# Side-chain substitutions in a minibinder against an AbrB family regulator

The target was an AbrB family transcriptional regulator.

Target sequence: MKVKKTIRIRKENIRELKKLECVESIEQNGRDILVRLKPEHTEGKQEAFKDEYLVQWNNGKWQRFGEAAFNHLYKNPAKEAGAAWDE

Starting binder sequence: SLSVKENMREVKIEVRKLLRAKENSDEFYAAADKGLEFLMQVLDKGTKSQVRKLLKEVEQIEKEFGHSNDFLEMLKLMLKDKIN

Predicted complex (target, then binder):
């Protein structure tokens, strides 16, 4: 299982985020951002916040990762997961 | 060197450790990494029947603890992907 796409939840990415099939809605309150995800496209938590990451796997499913979890996988991948991140 | 059944047992042990650990602690990440290593052996060498069995067992462990996390959801997705 490989990573197909990653995008960080940031203000400059809002237009791209709105286009994603997995995104149901985006709420902005000052500097805060909340992205709600569609259950049918998503594995795991269905709410993602500013600075977190959305990852699409090559099977088409999306998953949100907290910043710390994402950084752990990217910097210290398991063998197969690491190969997927460096595409 | 571990058999598929032994790797399946190790995955469940690491999943329990992952769910007991404080999120984002050193213990949490160690369990995530070891669990992933053992899972990759099951995905490489195991039959689809063994993968289905492990997925059900992991889901049962998740129910016992009553919560999840980013790595457990990733491990479950890897199992589901192999079945399809």
């Amino acid at each position: 299982m490989k990573v197909k796409k990653t995008i960080r939840i940031r203000k400059e990415n809002i237009r791209e985020l709105k286009k994603l099939e997995c995104v149901e809605s985006i709420e902005q309150n000052g500097r805060d951002i909340l992205v709600r995800l569609k259950p049918e496209h998503t594995e795991g938590k269905q709410e993602a916040f500013k600075d977190e990451y959305l990852v699409q796997w090559n099977n088409g499913k999306w998953q949100r990762f907290g910043e710390a979890a994402f950084n752990h996988l990217y910097k210290n991948p398991a063998k197969e997961a690491g190969a997927a991140w460096d595409e | 060197s571990l058999s598929v059944k032994e790797n399946m047992r190790e995955v469940k042990i690491e999943v329990r450790k992952l769910l007991r650990a404080k999120e984002n602690s050193d213990e949490f990440y160690a369990a995530a990494d070891k669990g992933l290593e053992f899972l990759m052996q099951v995905l490489d060498k195991g039959t689809k029947s063994q993968v289905r069995k492990l997925l059900k067992e992991v889901e049962q462990i998740e129910k016992e603890f009553g919560h999840s996390n980013d790595f457990l959801e990733m491990l479950k997705l890897m199992l589901k992907d192999k079945i399809n």

Nothing was measured in the laboratory: all structures and effects on binding were computational predictions.

## 1. Leu77→Val

Leu77, in the binder's helix 4, lay against target residues Met1, Glu43, Trp57 and Lys61. With valine, the modelled interface deteriorated sharply, and the starting design remained the parent sequence. The variant could not be placed reliably, perhaps because the shorter, β-branched side chain could not span this patch.

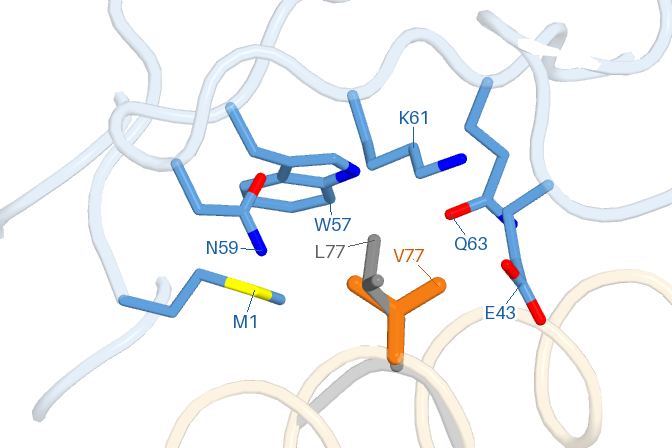
Leu77→Val overlaid on the parent pose, with the old side chain gray, the new one orange, and target residues, including Met1, Glu43, Trp57 and Lys61, blue. The close-ups each come from a single predicted structure, whose polar contacts are dashed; a bond that most other predictions lack is treated as absent in the text.

## 2. Met78→Ile

The neighbouring binder residue, Met78, rested on the target's Met1. Isoleucine caused a large deterioration and was not kept. No dependable binding geometry emerged; since both residues are hydrophobic, methionine's reach and flexibility may have mattered.

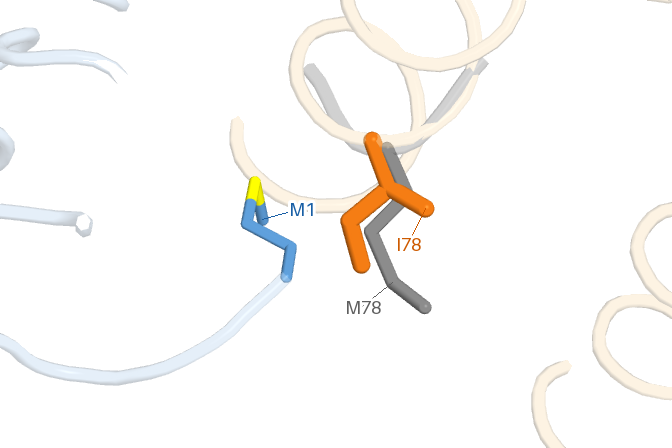
Met78→Ile superimposed on the parent pose, beside target Met1.

## 3. Glu73→Tyr

Glu73 of helix 4 touched target Gly44 and sat near the similarly charged target Glu43. The modelled interface improved, and this variant became the parent sequence. Tyrosine kept the Gly44 contact. It probably relieved charge repulsion while offering a flat ring to the backbone that glycine leaves exposed.

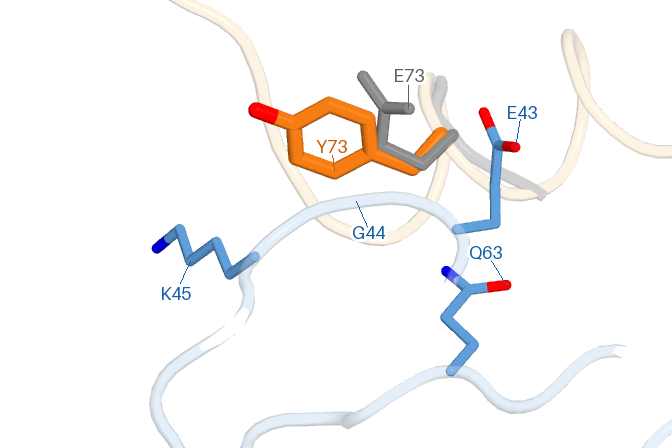
Glu73→Tyr with target Glu43, Gly44, Lys45 and Gln63.

## 4. Lys80→Asn

Further along helix 4, Lys80 formed a salt bridge with target Glu43. The predicted interface deteriorated greatly on mutation to asparagine, so lysine stayed. The binder's position became uncertain, plausibly because a short, neutral amide could not replace the charge pair.

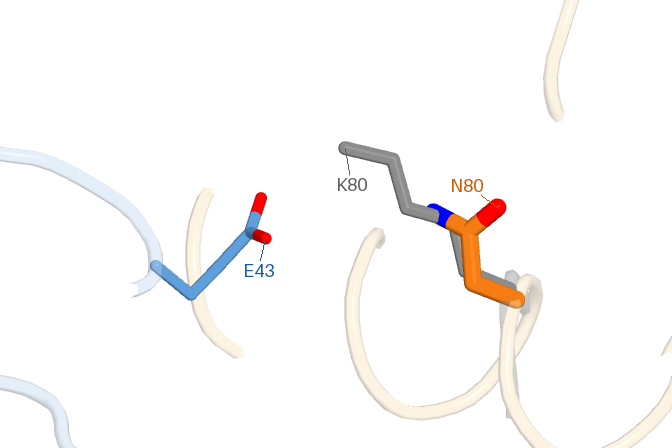
Lys80→Asn overlaid on the parent pose, near target Glu43.

## 5. Tyr29→Arg

In the binder's helix 2, Tyr29 leaned on target His72 and hydrogen-bonded to the backbone of target Ala68. Arginine brought a severe deterioration and was discarded. The model found no convincing arrangement for the complex, suggesting that a flexible, charged chain was a poor substitute for an aromatic ring.

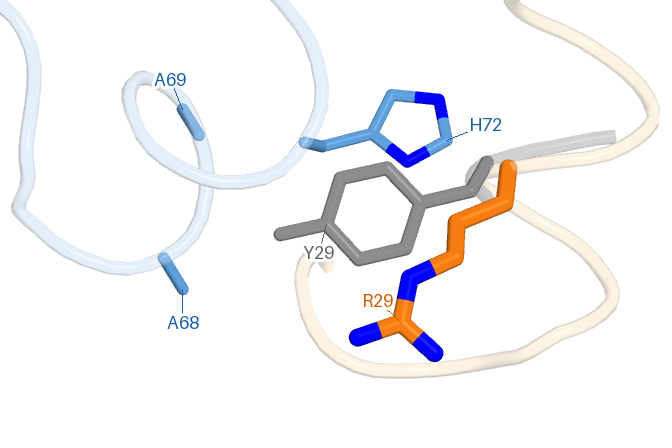
Tyr29→Arg on the parent pose, with target Ala68, Ala69 and His72.

## 6. Asp70→Leu

Asp70 in helix 4 made a salt bridge with target Arg64, a backbone hydrogen bond to target Gln63 and a hydrogen bond to the backbone of target Gly66. It also touched the target's Phe65 and Ala69. With leucine the modelled interface deteriorated steeply, and aspartate was retained. No trustworthy placement remained, presumably because a hydrocarbon side chain supplied neither charge nor hydrogen bonds.

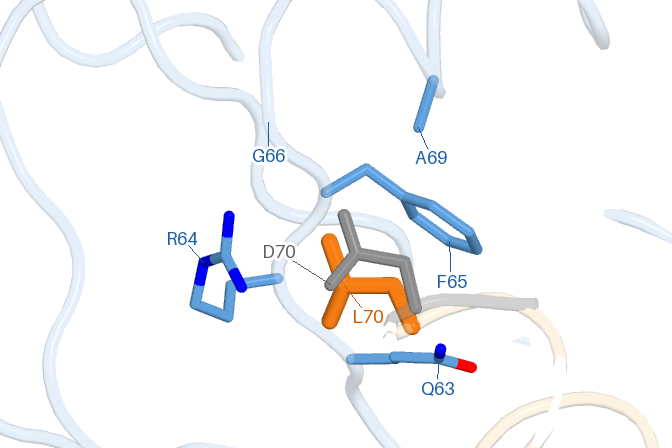
Asp70→Leu on the parent pose, with target Gln63, Arg64, Phe65 and Gly66.

## 7. Asp81→Asn

Near the binder's C-terminus, Asp81 contacted and hydrogen-bonded to Asn59 in a target loop. The deterioration with asparagine was large, and the parent sequence stood. The variant's contacts could not be assigned reliably. As the side chains are similar in size, the negative charge or the pattern of hydrogen-bond acceptors probably mattered.

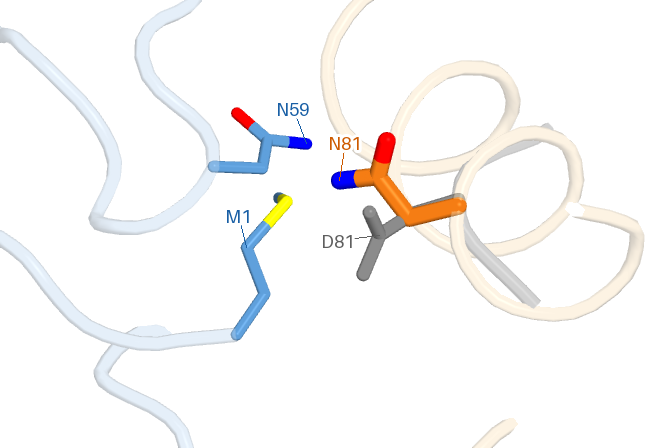
Asp81→Asn superimposed on the parent pose, with target Met1 and Asn59.

## 8. Asp33→Glu

Asp33 of helix 2 was hydrogen-bonded to target His72. Lengthening it to glutamate made the computed interface deteriorate badly, and the mutation was dropped. The binder had no well-defined placement. With charge preserved, the extra methylene may have carried the carboxylate out of hydrogen-bonding position.

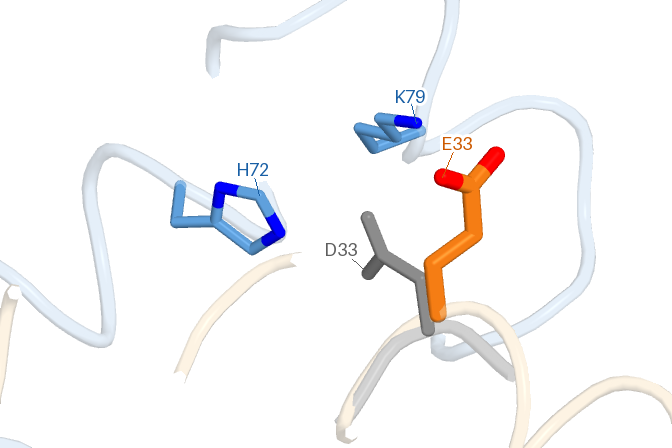
Asp33→Glu on the parent pose, with target His72 and Lys79.

## 9. Tyr73→Gln

The binder's Tyr73, carried forward from variant 3, lay over target Gly44. Glutamine made the modelled interface deteriorate, so tyrosine stayed. The new residue still touched Gly44 and was also uncharged, which suggested that the ring contributed something beyond relief of repulsion.

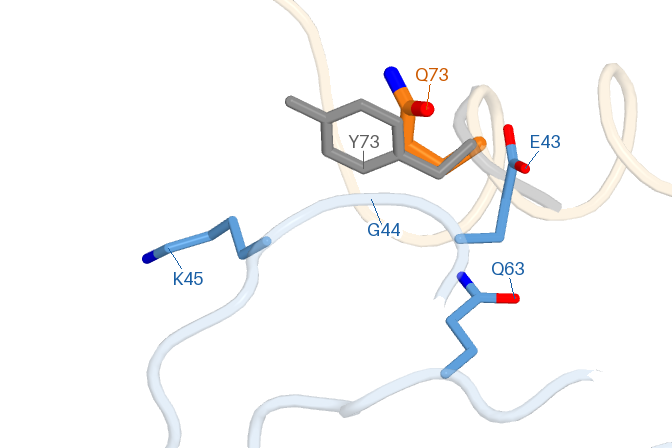
Tyr73→Gln with target Glu43, Gly44, Lys45 and Gln63.

## 10. Lys76→Ile

Lys76 in helix 4 had no consistent contact with the target. With isoleucine the predicted interface improved, and the mutation joined Tyr73 in the parent sequence. Ile76 only grazed target Glu43, while binder Met74 lost contact with target Leu73. These contacts did not explain the gain.

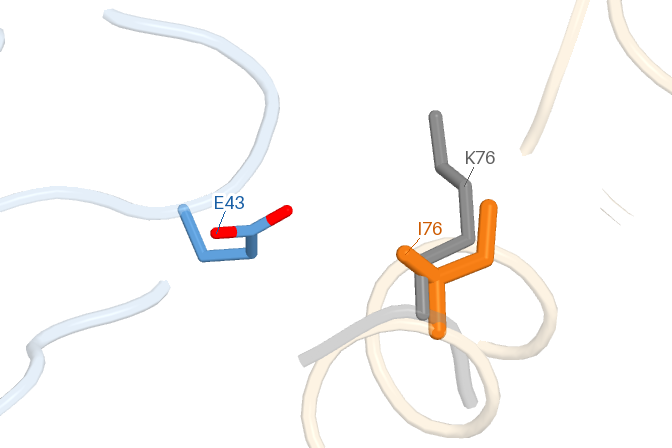
Lys76→Ile beside target Glu43.

## 11. Tyr29→Phe

Binder Tyr29 touched target His72 and hydrogen-bonded to the backbone of target Ala68. Removing its hydroxyl improved the modelled interface, and Phe29 entered the parent sequence. The ring now lay against both Ala68 and His72. Elsewhere, binder Asn24 gained contact with Ala68, and binder Asp33 lost a salt bridge that it had made to target Lys79 in the preceding parent. Taken with the arginine variant, this implied that aromatic packing mattered more here than hydrogen bonding.

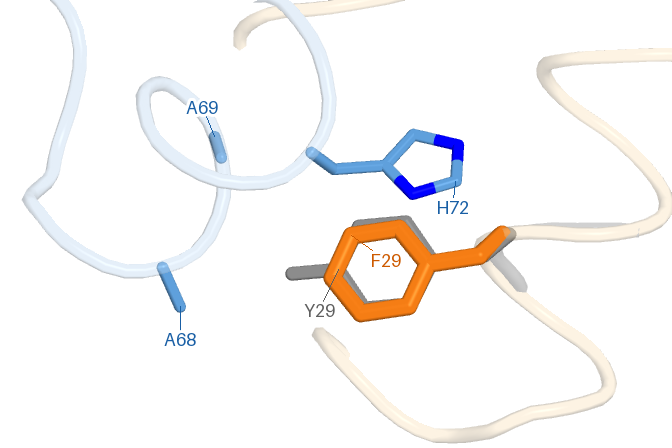
Tyr29→Phe with target Ala68, Ala69 and His72.

## 12. Asn24→Ile

Asn24, in a binder loop, now rested against target Ala68. A marked deterioration followed its replacement by isoleucine, which was not adopted. The complex could not be modelled with confidence. Asparagine tolerates backbone angles that β-branched residues disfavor, so the loop's shape may have suffered.

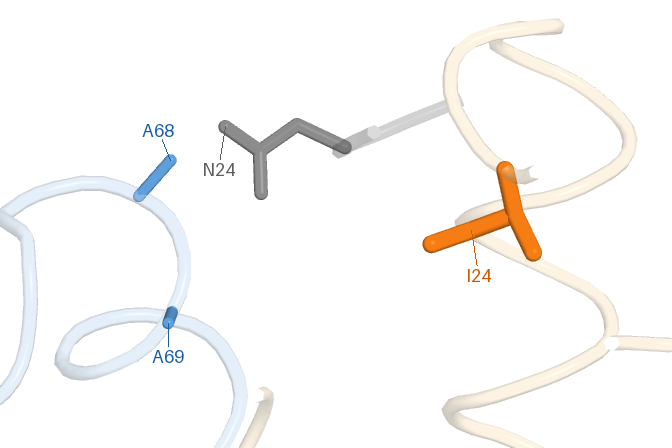
Asn24→Ile overlaid on the parent pose, with target Ala68 and Ala69.

## 13. Asp81→His

Binder Asp81 still touched target Asn59 and shared a hydrogen bond with it. The modelled interface deteriorated greatly with histidine, leaving the parent sequence unchanged. The ring contacted target Met1 and Asn59 but lacked the hydrogen bond. Like the asparagine variant, this pointed to a preference for a carboxylate.

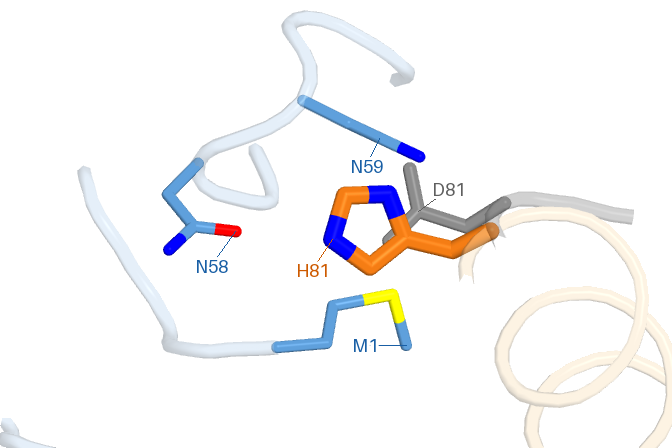
Asp81→His with target Met1, Asn58 and Asn59.

## 14. Leu77→Asn

Binder Leu77 sat among target Met1, Glu43, Trp57 and Lys61. Asparagine caused the computed interface to deteriorate, and leucine was kept. Asn77 still touched Met1 and Glu43 and added a hydrogen bond to target Asn59, but no longer reached Trp57 or Lys61. As with valine, the likely cost was reduced nonpolar packing.

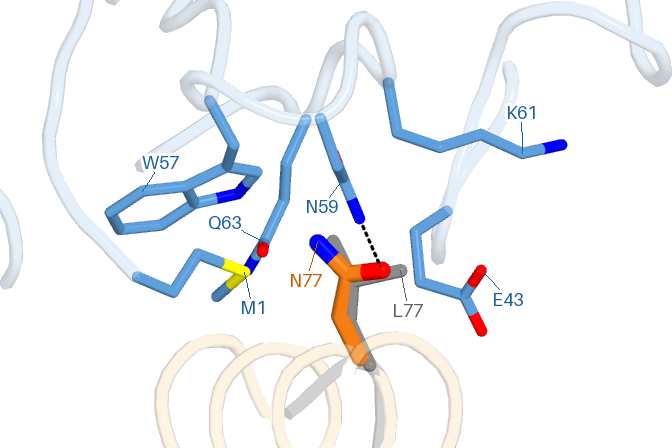
Leu77→Asn with target Met1, Glu43, Trp57, Asn59 and Lys61.

## 15. Asp70→Gln

Binder Asp70 retained its salt bridge to target Arg64, its hydrogen bonds to target Gln63 and Gly66, and its packing against target Phe65 and Ala69. Glutamine produced a severe deterioration and was set aside. No reliable complex was predicted. Together with the leucine variant, this suggested that the site needed aspartate's charge, its short length, or both.

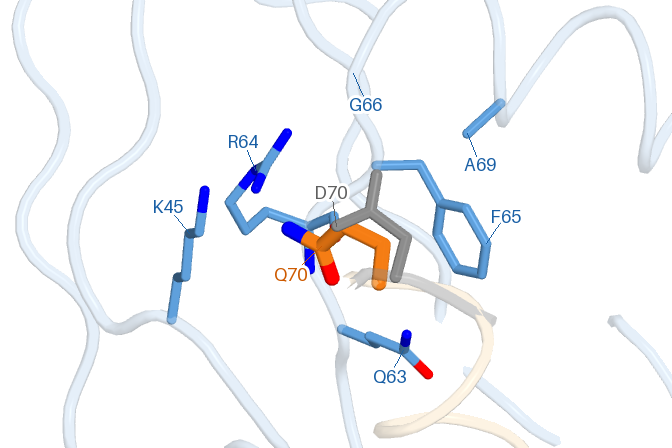
Asp70→Gln on the parent pose, with target Gln63, Arg64, Phe65 and Gly66.

## 16. Met74→Tyr

Met74 of helix 4 lay against Trp57 in a target strand. With tyrosine the modelled interface deteriorated sharply, so methionine remained. Tyr74 touched target Met1, Trp57, Phe65 and Leu73, and binder Phe71 also reached Leu73. However, binder Leu77 lost target Lys61, and binder Asp81 shifted its packing from target Asn59 to Met1. The rigid ring may have gained its contacts by unseating the rest of the helix.

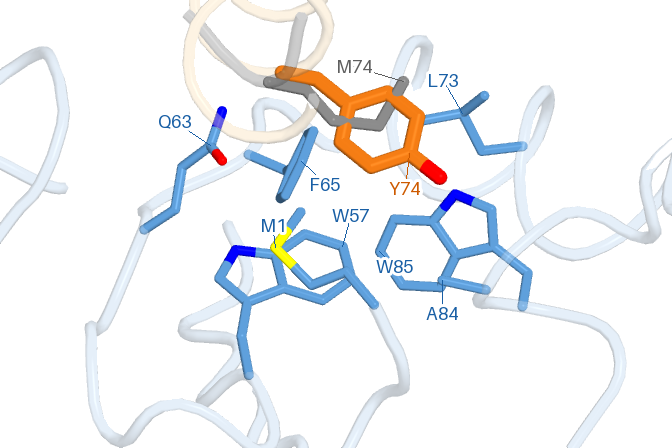
Met74→Tyr with target Met1, Trp57, Phe65 and Leu73.

## 17. Tyr73→Trp

Binder Tyr73 covered target Gly44. Tryptophan left the modelled interface essentially unchanged, and the parent sequence was retained. The indole contacted both Gly44 and target Lys45, so either aromatic residue seemed adequate, with no evident benefit from the larger ring.

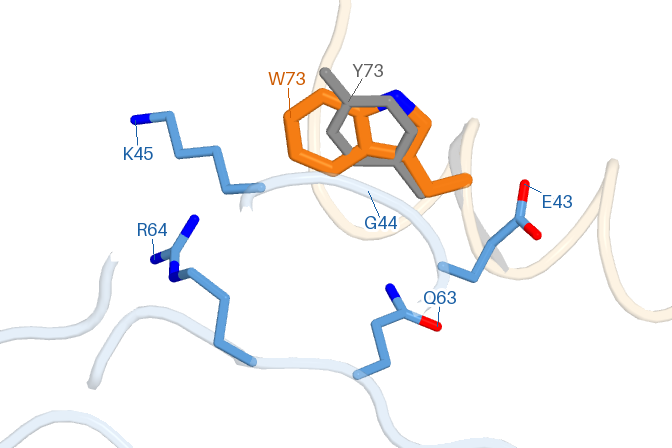
Tyr73→Trp with target Glu43, Gly44, Lys45, Gln63 and Arg64.

## What the predictions favored

The best design was variant 11, carrying Tyr29→Phe/Glu73→Tyr/Lys76→Ile. Its interface was predicted with confidence and was greatly improved over that of the starting design.

Final binder sequence: SLSVKENMREVKIEVRKLLRAKENSDEFFAAADKGLEFLMQVLDKGTKSQVRKLLKEVEQIEKEFGHSNDFLYMLILMLKDKIN

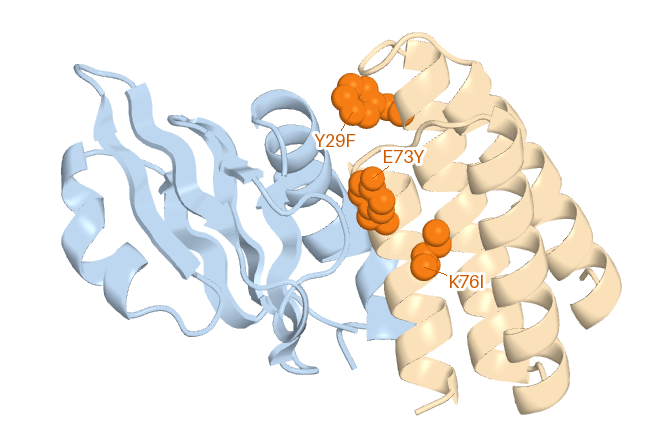
The final complex, with the target pale blue, the binder pale orange and the side chains that differ from the start as orange spheres.

Helix 4 of the binder carried most of the interface. Its favored polar residues were aspartate at 70 for target Arg64 and the nearby backbone, lysine at 80 for target Glu43, and aspartate at 81 for target Asn59. Between them, the predictions favored Met74, Leu77 and Met78 over the patch formed by target Met1 and Trp57. They also preferred an aromatic residue at binder position 73, against target Gly44, and isoleucine over lysine at 76, although the reason for the latter was unclear.

Binder Phe29, Asp33 and Phe71 met the target helix bearing His72. Here the predictions favored a plain aromatic ring at 29, the shorter acid at 33 and asparagine over isoleucine at loop position 24. Binder Phe71 was never varied, nor was binder Leu36, which touched target Ala81.

The predictions disfavored neutral replacements at binder positions 70, 80 and 81, glutamate or glutamine at 73, arginine at 29, β-branching at 77 or 78, a polar amide at 77 and a bulky ring at 74. Side chains that matched the target in charge and shape generally fared better in the models than those that simply touched more of it.